Substitutions in a minibinder against a Burkholderia ubonensis peptidase inhibitor I78 family protein

The target is a peptidase inhibitor I78 family protein from Burkholderia ubonensis.

Target sequence: MLKFLTPLILAAASTLAHAQPTEAAALPTLDQCTSFSQTLLNAPYGDDIAAKAKEHKLTVRVVSRDKQRFPVTMDYRTDRVNLHIKDGRVDKALCG

Starting binder sequence: GPHDEYYSAEEPSLARLRRFLRRVVRIARREGRARAIAELEDRADGYARQYGDPEKVRLVRRYIRELQ

Co-folded model of the target and the binder:
């Protein structure tokens, strides 16, 4: 007396990776810029800050140092960090 | 280049400042008002301390109030 009932369910695995269209590189959002800028607070100001920003597709500019304010362009950008330096450290960092 | 941003700024005309402020308000409504207010407060302080320009200070502060 021999009854073999073997339900064989073979799931065909789709091995194709999800192919997402590559979009053109977008500029950072204001939120991404702001999140990065907070990591700069109290850091010593030096050439490494510009290099770190570049890794995030951001630029930096120093808009004040101690009591001196520098003239800056009249534009507002979501991909630029405006640095205020006090005693050689980043005192304030605002995106715009 | 990055150094151009320090030295290319002339004292803006009132009309140019208005256009800038309208752009900031547009972006702030989409991306966050608090961040834009902080930047505009810093700019108003610059007009007060660096240039002694109360008309431009008032204009910037009017746009800050619009965001609040």
């Amino acid at each position: 007396m021999l009854k073999f009932l073997t339900p064989l369910i073979l799931a065909a695995a789709s091995t194709l990776a999800h192919a997402q269209p590559t979009e053109a590189a977008a500029l950072p959002t204001l939120d991404q810029c702001t999140s990065f800028s907070q990591t700069l607070l109290n850091a010593p100001y030096g050439d490494d800050i510009a290099a770190k920003a570049k890794e995030h597709k951001l630029t930096v500019r120093v808009v004040s140092r101690d009591k001196q304010r520098f003239p800056v362009t009249m534009d507002y950008r979501t991909d630029r960090v405006n640095l205020h330096i006090k005693d050689g450290r980043v005192d304030k960092a605002l995106c715009g | 280049g990055p150094h151009d941003e320090y030295y290319s700024a002339e004292e803006p005309s009132l009309a140019r400042l208005r256009r800038f402020l309208r752009r900031v308000v547009r972006i702030a409504r989409r991306e966050g008002r608090a961040r834009a207010i902080a930047e505009l407060e810093d700019r108003a302080d610059g007009y007060a301390r660096q240039y002694g320009d109360p008309e431009k200070v008032r204009l910037v502060r009017r746009y800050i109030r619009e965001l609040q």

All structures and effects on binding described here are computed, not measured.

Design 1 introduces V24M/D42Y into the starting binder, the initial template, and ranks lower. In the template, V24 in helix 1 rests against target Y76, while D42 in helix 2 forms salt bridges with target R69 and K92 and a hydrogen bond with target H84. The variant cannot be placed reliably on the target, so its contacts are unknown. Removing a carboxylate from between basic residues is a plausible cost, but it cannot be separated from the effect of V24M.

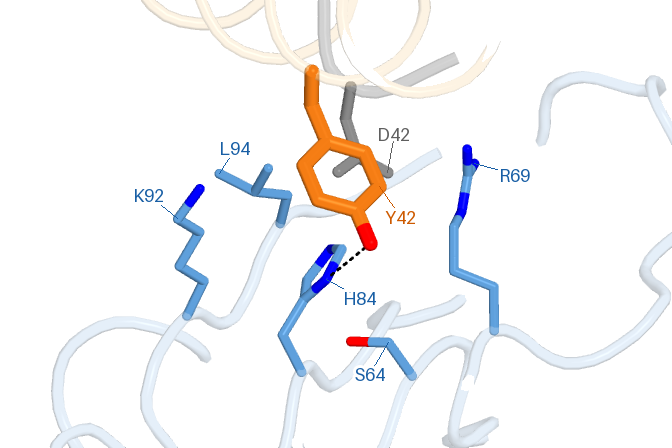
D42Y with target S64, R69, H84, K92 and L94, showing the old side chain in gray, the new one in orange and target residues in blue. Throughout, dashed lines are the polar contacts of just the one model drawn; some don't hold up in repeat predictions, and the text doesn't count them.

Design 2, Y6I/E31V, gives a predicted loss. Both positions lie in binder loops: Y6 lies against target R61, and E31 touches target L30 and hydrogen-bonds to its backbone. No dependable binding mode emerges for the variant. Isoleucine lacks the flat ring that suits an arginine neighbor, and a valine side chain cannot form hydrogen bonds, so either substitution could contribute.

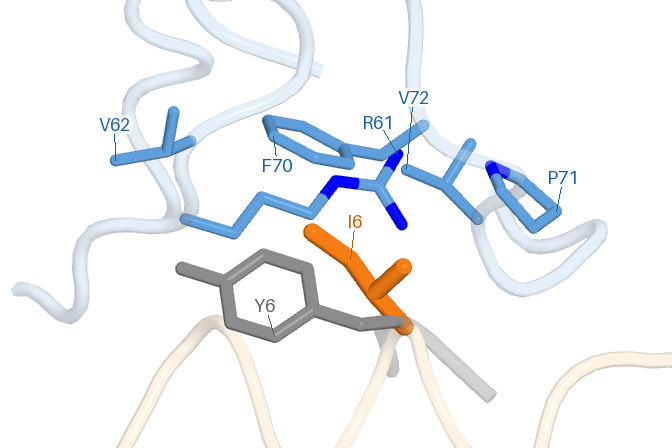
Y6I with target R61, V62, F70, P71 and V72.

With D4F alone, in design 3, predicted affinity decreases. Binder D4 is a loop residue with no persistent target contact, and the placement of the variant is uncertain. The contacts do not explain this result.

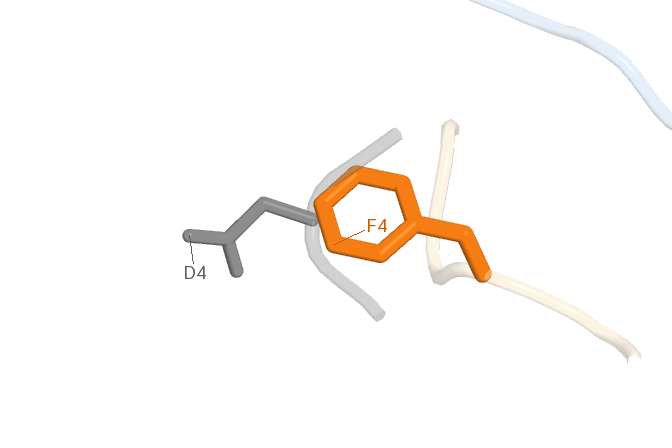
D4F, with the variant laid onto the template's pose and no target residue near enough to be drawn.

Design 4 carries F20Y/R43M and is inferior by the score. F20, in binder helix 1, lies along target loop residues M74, D75 and Y76. R43, in binder helix 2, hydrogen-bonds to the backbone of target D75, although it sits near the like charges of target R61 and R80. Methionine would remove both the possible repulsion and the hydrogen bond, while tyrosine adds a polar hydroxyl to a packed ring. The modelled complex is too uncertain to show what either does.

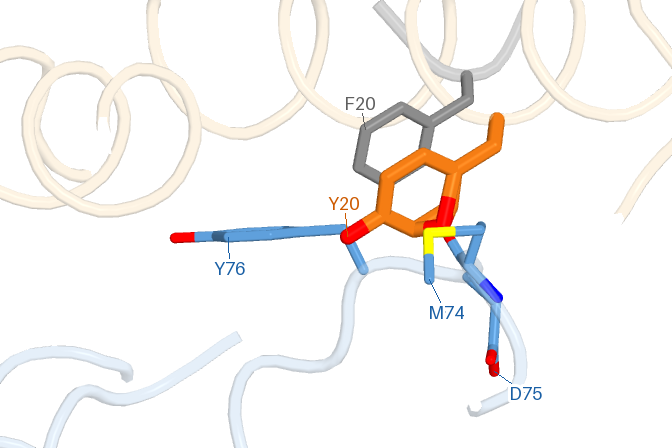
F20Y with target M74, D75 and Y76.

For A38V/D42N, design 5, the predicted effect is negative. In helix 2 of the template, A38 only grazes target L94, and D42 engages target R69, H84 and K92. Asparagine keeps roughly the shape of aspartate but cannot form salt bridges, which suggests that the charge matters. The inference is tentative, since A38V is also present and the variant has no well-defined position on the target.

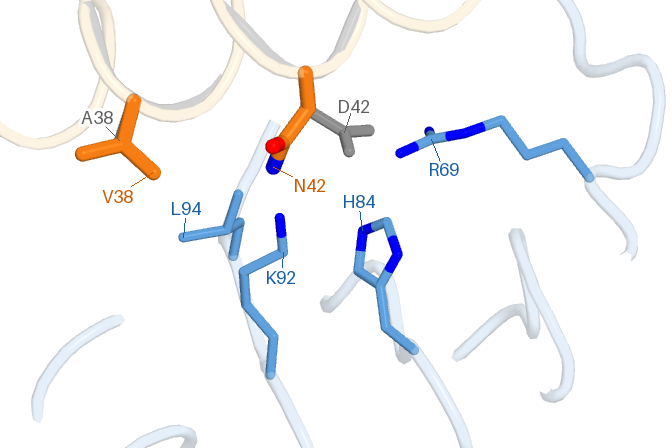
A38V/D42N laid onto the template's pose, with target R69, H84, K92 and L94.

Design 6, the single substitution R43Y, ranks below the template and yields no trustworthy model of the complex. Removing the binder's positive charge near target R61 and R80 is therefore not enough to give a predicted gain. The hydrogen bond from arginine to the target D75 backbone may outweigh the repulsion, or a rigid ring may fit poorly here.

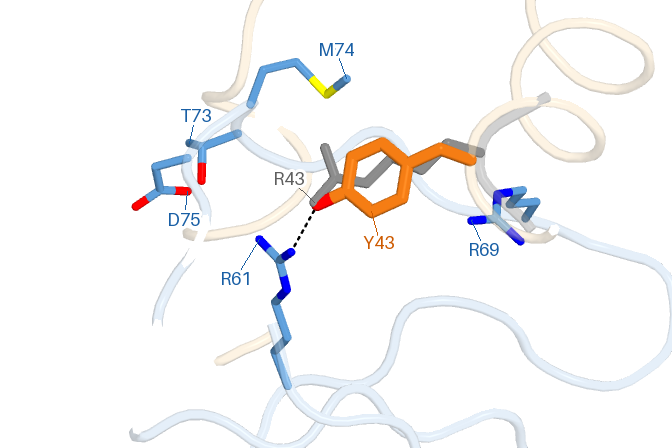
R43Y with target R61, R69, T73, M74 and D75.

Design 7, A9Y/R35A, gives a large predicted gain and becomes the template. Binder loop residue A9 hardly reaches target P71, whereas Y9 packs against it, a pairing that suits the flat faces of tyrosine and proline. In binder helix 2, R35 contacts target L30 and T34, hydrogen-bonds to T34 and forms a salt bridge with target D31; A35 keeps only the L30 contact. Binder R43 also loses its hydrogen bond to the target D75 backbone and its proximity to target R80. The new ring packing is an attractive explanation, but neither substitution is tested alone. The polar contacts of R35 are evidently dispensable in this combination.

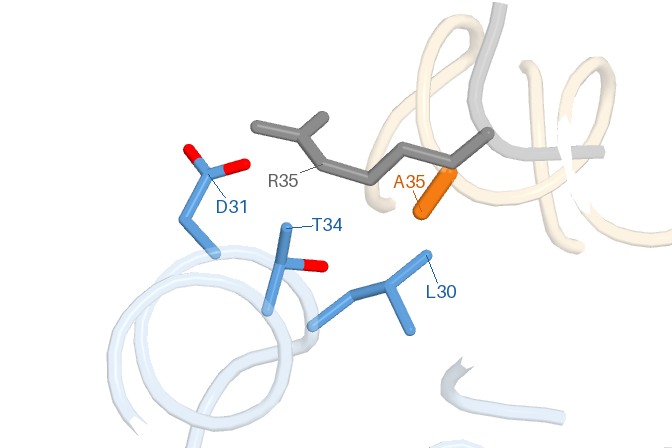
R35A with target L30, D31 and T34.

In design 8, D42H, predicted affinity decreases sharply. Binder D42 pairs with target R69 and K92, hydrogen-bonds to target H84 and, in this template, also touches target L94. With histidine, the binder finds no reliable orientation. This design isolates position 42, and it suggests that a bulkier, mostly neutral ring cannot replace a compact anion at this basic patch.

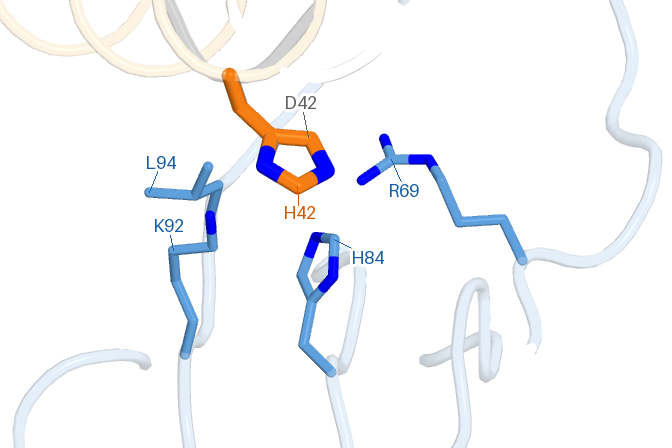
D42H laid onto the template's pose, with target R69, H84, K92 and L94.

Design 9 combines F20W/R43F and ranks lower. The binder adopts a different pose, in which W20 contacts target F70 and P71 instead of the M74, D75 and Y76 covered by F20. Binder F43 lies against target P71, V72 and T73, whereas R43 sits near target R61. Both new rings thus find partners, but apparently in a less favorable arrangement, and their separate effects are unknown.

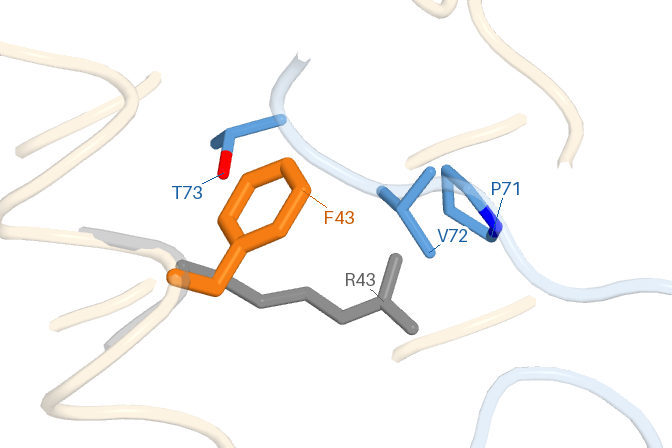
R43F, with the previous binder laid onto the new pose, beside target P71, V72 and T73.

Design 10, E39M, is superior by the score, and the substitution is carried forward. Position 39 in binder helix 2 contacts target Y76 both before and after the change, and binder D42 gains packing against target H84. A flexible, nonpolar methionine probably suits the tyrosine ring better than glutamate, whose charge is costly to shield from water. A residue can thus keep the same partner and still offer it better chemistry.

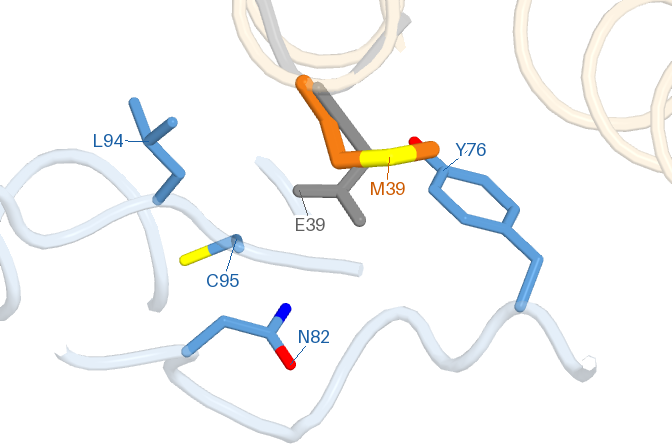
E39M with target Y76, N82, L94 and C95.

A38E, in design 11, leaves predicted affinity essentially unchanged. The longer glutamate packs against target L94, which binder A38 only brushes. Any benefit of that contact may be offset by placing a charge beside a hydrophobic side chain. The template retains alanine.

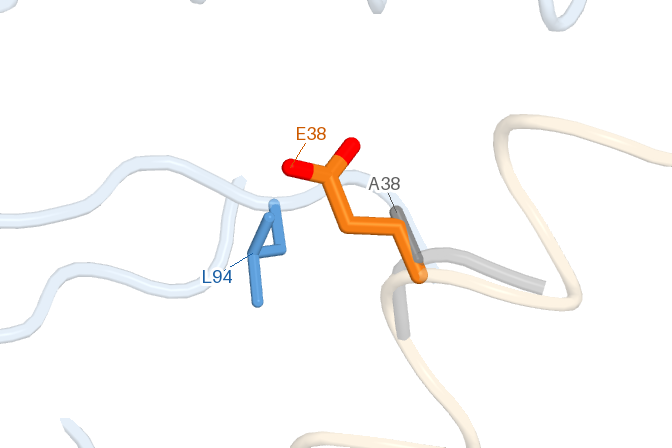
A38E with target L94.

With D4F/Y47L, design 12, predicted affinity increases, and both substitutions enter the template. In binder helix 2, L47 packs against target M74, which Y47 scarcely meets. Binder F4, like D4, has no lasting target contact. The pose shifts so that binder H3 and Y6 reach target T59, with Y6 also hydrogen-bonding to it, while binder A35 and D42 lose their packing against target L30 and H84, respectively. A better fit of leucine to methionine is a reasonable explanation, given that D4F alone ranks lower in design 3. That result comes from an earlier template, however, and Y47L is not tested by itself.

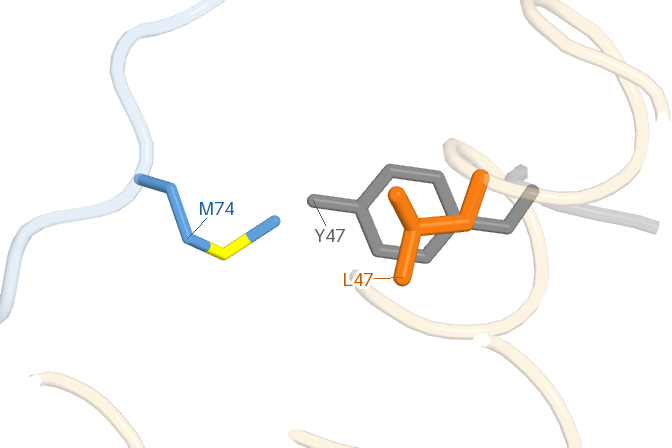
Y47L, with the previous binder laid onto the new pose, beside target M74.

Design 13, R43M, produces a large predicted loss. In the current template, R43 hydrogen-bonds to the backbones of target D75 and G96, despite the nearby target R61 and R80. Binder M43 makes only glancing contact with target M74. The pose shifts, and binder H3 and Y6 release target T59; binder A35 regains target L30, but binder R49 approaches the like charge of target R69. Arginine appears to help hold the binder in register through backbone hydrogen bonds, consistent with the lower rank of every design that replaces it.

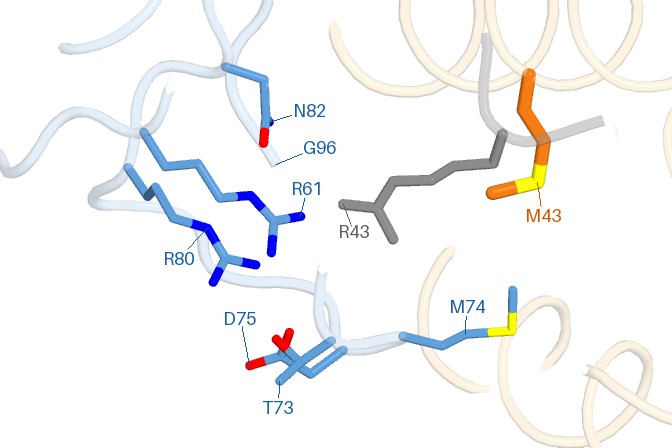
R43M with target R61, T73, M74, D75, R80, N82 and G96.

Design 14 contains S8F/D42A and ranks far lower. Binder loop residue S8 shares a backbone-to-backbone hydrogen bond with target P71, and binder D42 engages target R69, H84, K92 and L94. The variant's contacts cannot be assigned with confidence. Alanine cannot supply the salt bridges, which agrees with the other results at position 42, although a bulky F8 could also disturb the loop.

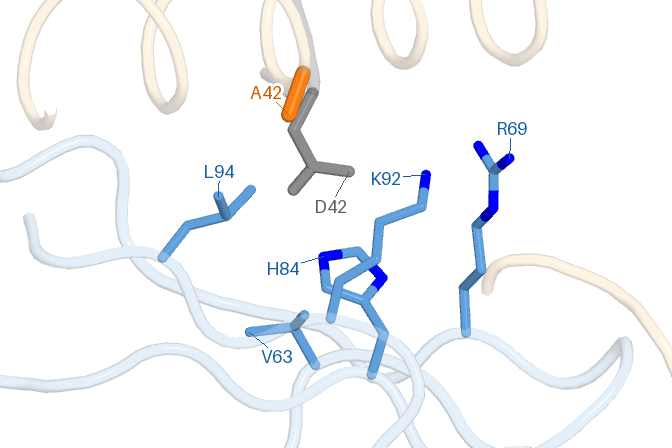
D42A with target V63, R69, H84, K92 and L94.

The predicted effect of L17F, design 15, is strongly negative. Leucine and phenylalanine at this position in binder helix 1 both contact target M74, but the variant loses the contacts of binder H3 and Y6 with target T59, including the hydrogen bond. The larger ring may fit poorly around M74 and disturb the interface at a distance, even though the position remains hydrophobic.

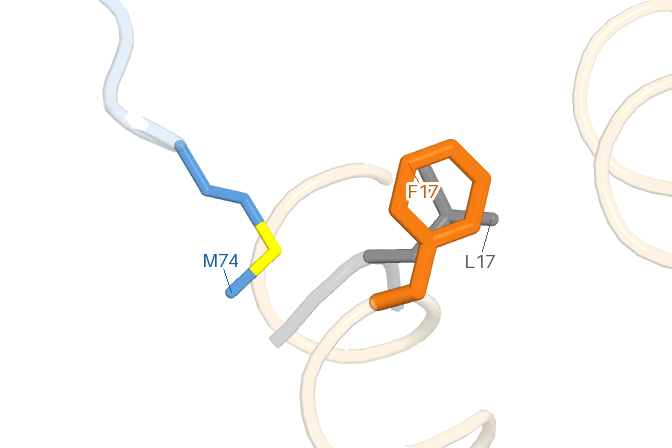
L17F with target M74.

Design 16 applies A38E to the current template and ranks about level with it. Binder E38 again makes fuller contact with target L94 than alanine does. Meanwhile, binder E31 loses both a hydrogen bond to the backbone of target D31 and its closeness to that residue's like charge, changes that may offset each other. The substitution is not kept.

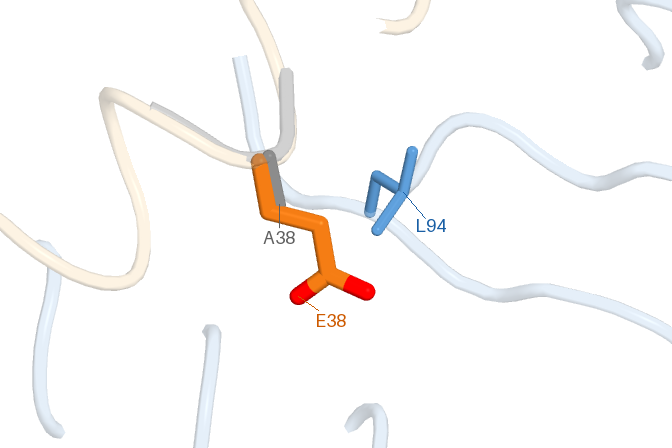
A38E with target L94.

The best design overall is design 12, which carries D4F/A9Y/R35A/E39M/Y47L relative to the starting binder. It ranks far higher than the start, and its interface is predicted with confidence.

Final binder sequence: GPHFEYYSYEEPSLARLRRFLRRVVRIARREGRAAAIAMLEDRADGLARQYGDPEKVRLVRRYIRELQ

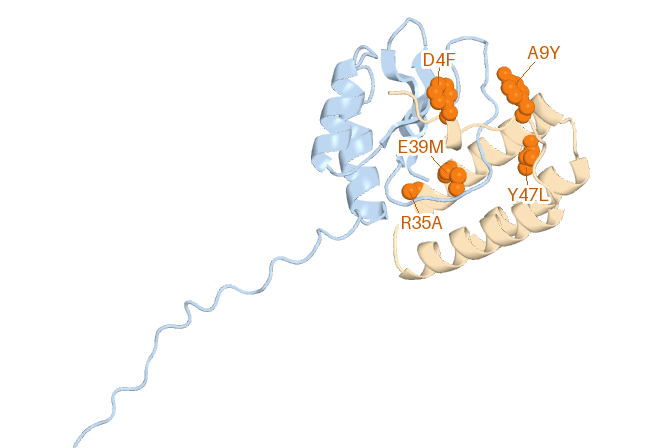
The whole final complex, with the target in pale blue, the binder in pale orange and side chains that differ from the start as orange spheres.

The predictions favor a binder that covers the target loop from F70 to T78 with well-fitted, largely nonpolar side chains. Target M74 is met by binder P12, R16, L17, F20 and L47, and target Y76 by binder F20, R23, V24, I27 and M39. Single substitutions support methionine over glutamate at position 39 and leucine over phenylalanine at position 17. Leucine at 47, alanine at 35 and a tyrosine at 9 against target P71 are favored only as members of pairs. In the binder's N-terminal loop, Y6 offers both a ring and hydrogen bonds, and its contacts with target T59 disappear in two designs with large predicted losses.

The predictions also favor keeping the charged anchors in binder helix 2: aspartate at 42, facing target R69, H84 and K92, and arginine at 43, reaching the backbones of target D75 and G96. They argue against replacing D42 with a neutral residue, against exchanging R43 for a hydrophobic or aromatic one merely because it lies near like charges, and, less directly, against enlarging binder F20 or V24. Extra contact alone, as with glutamate at binder position 38, brings no predicted gain.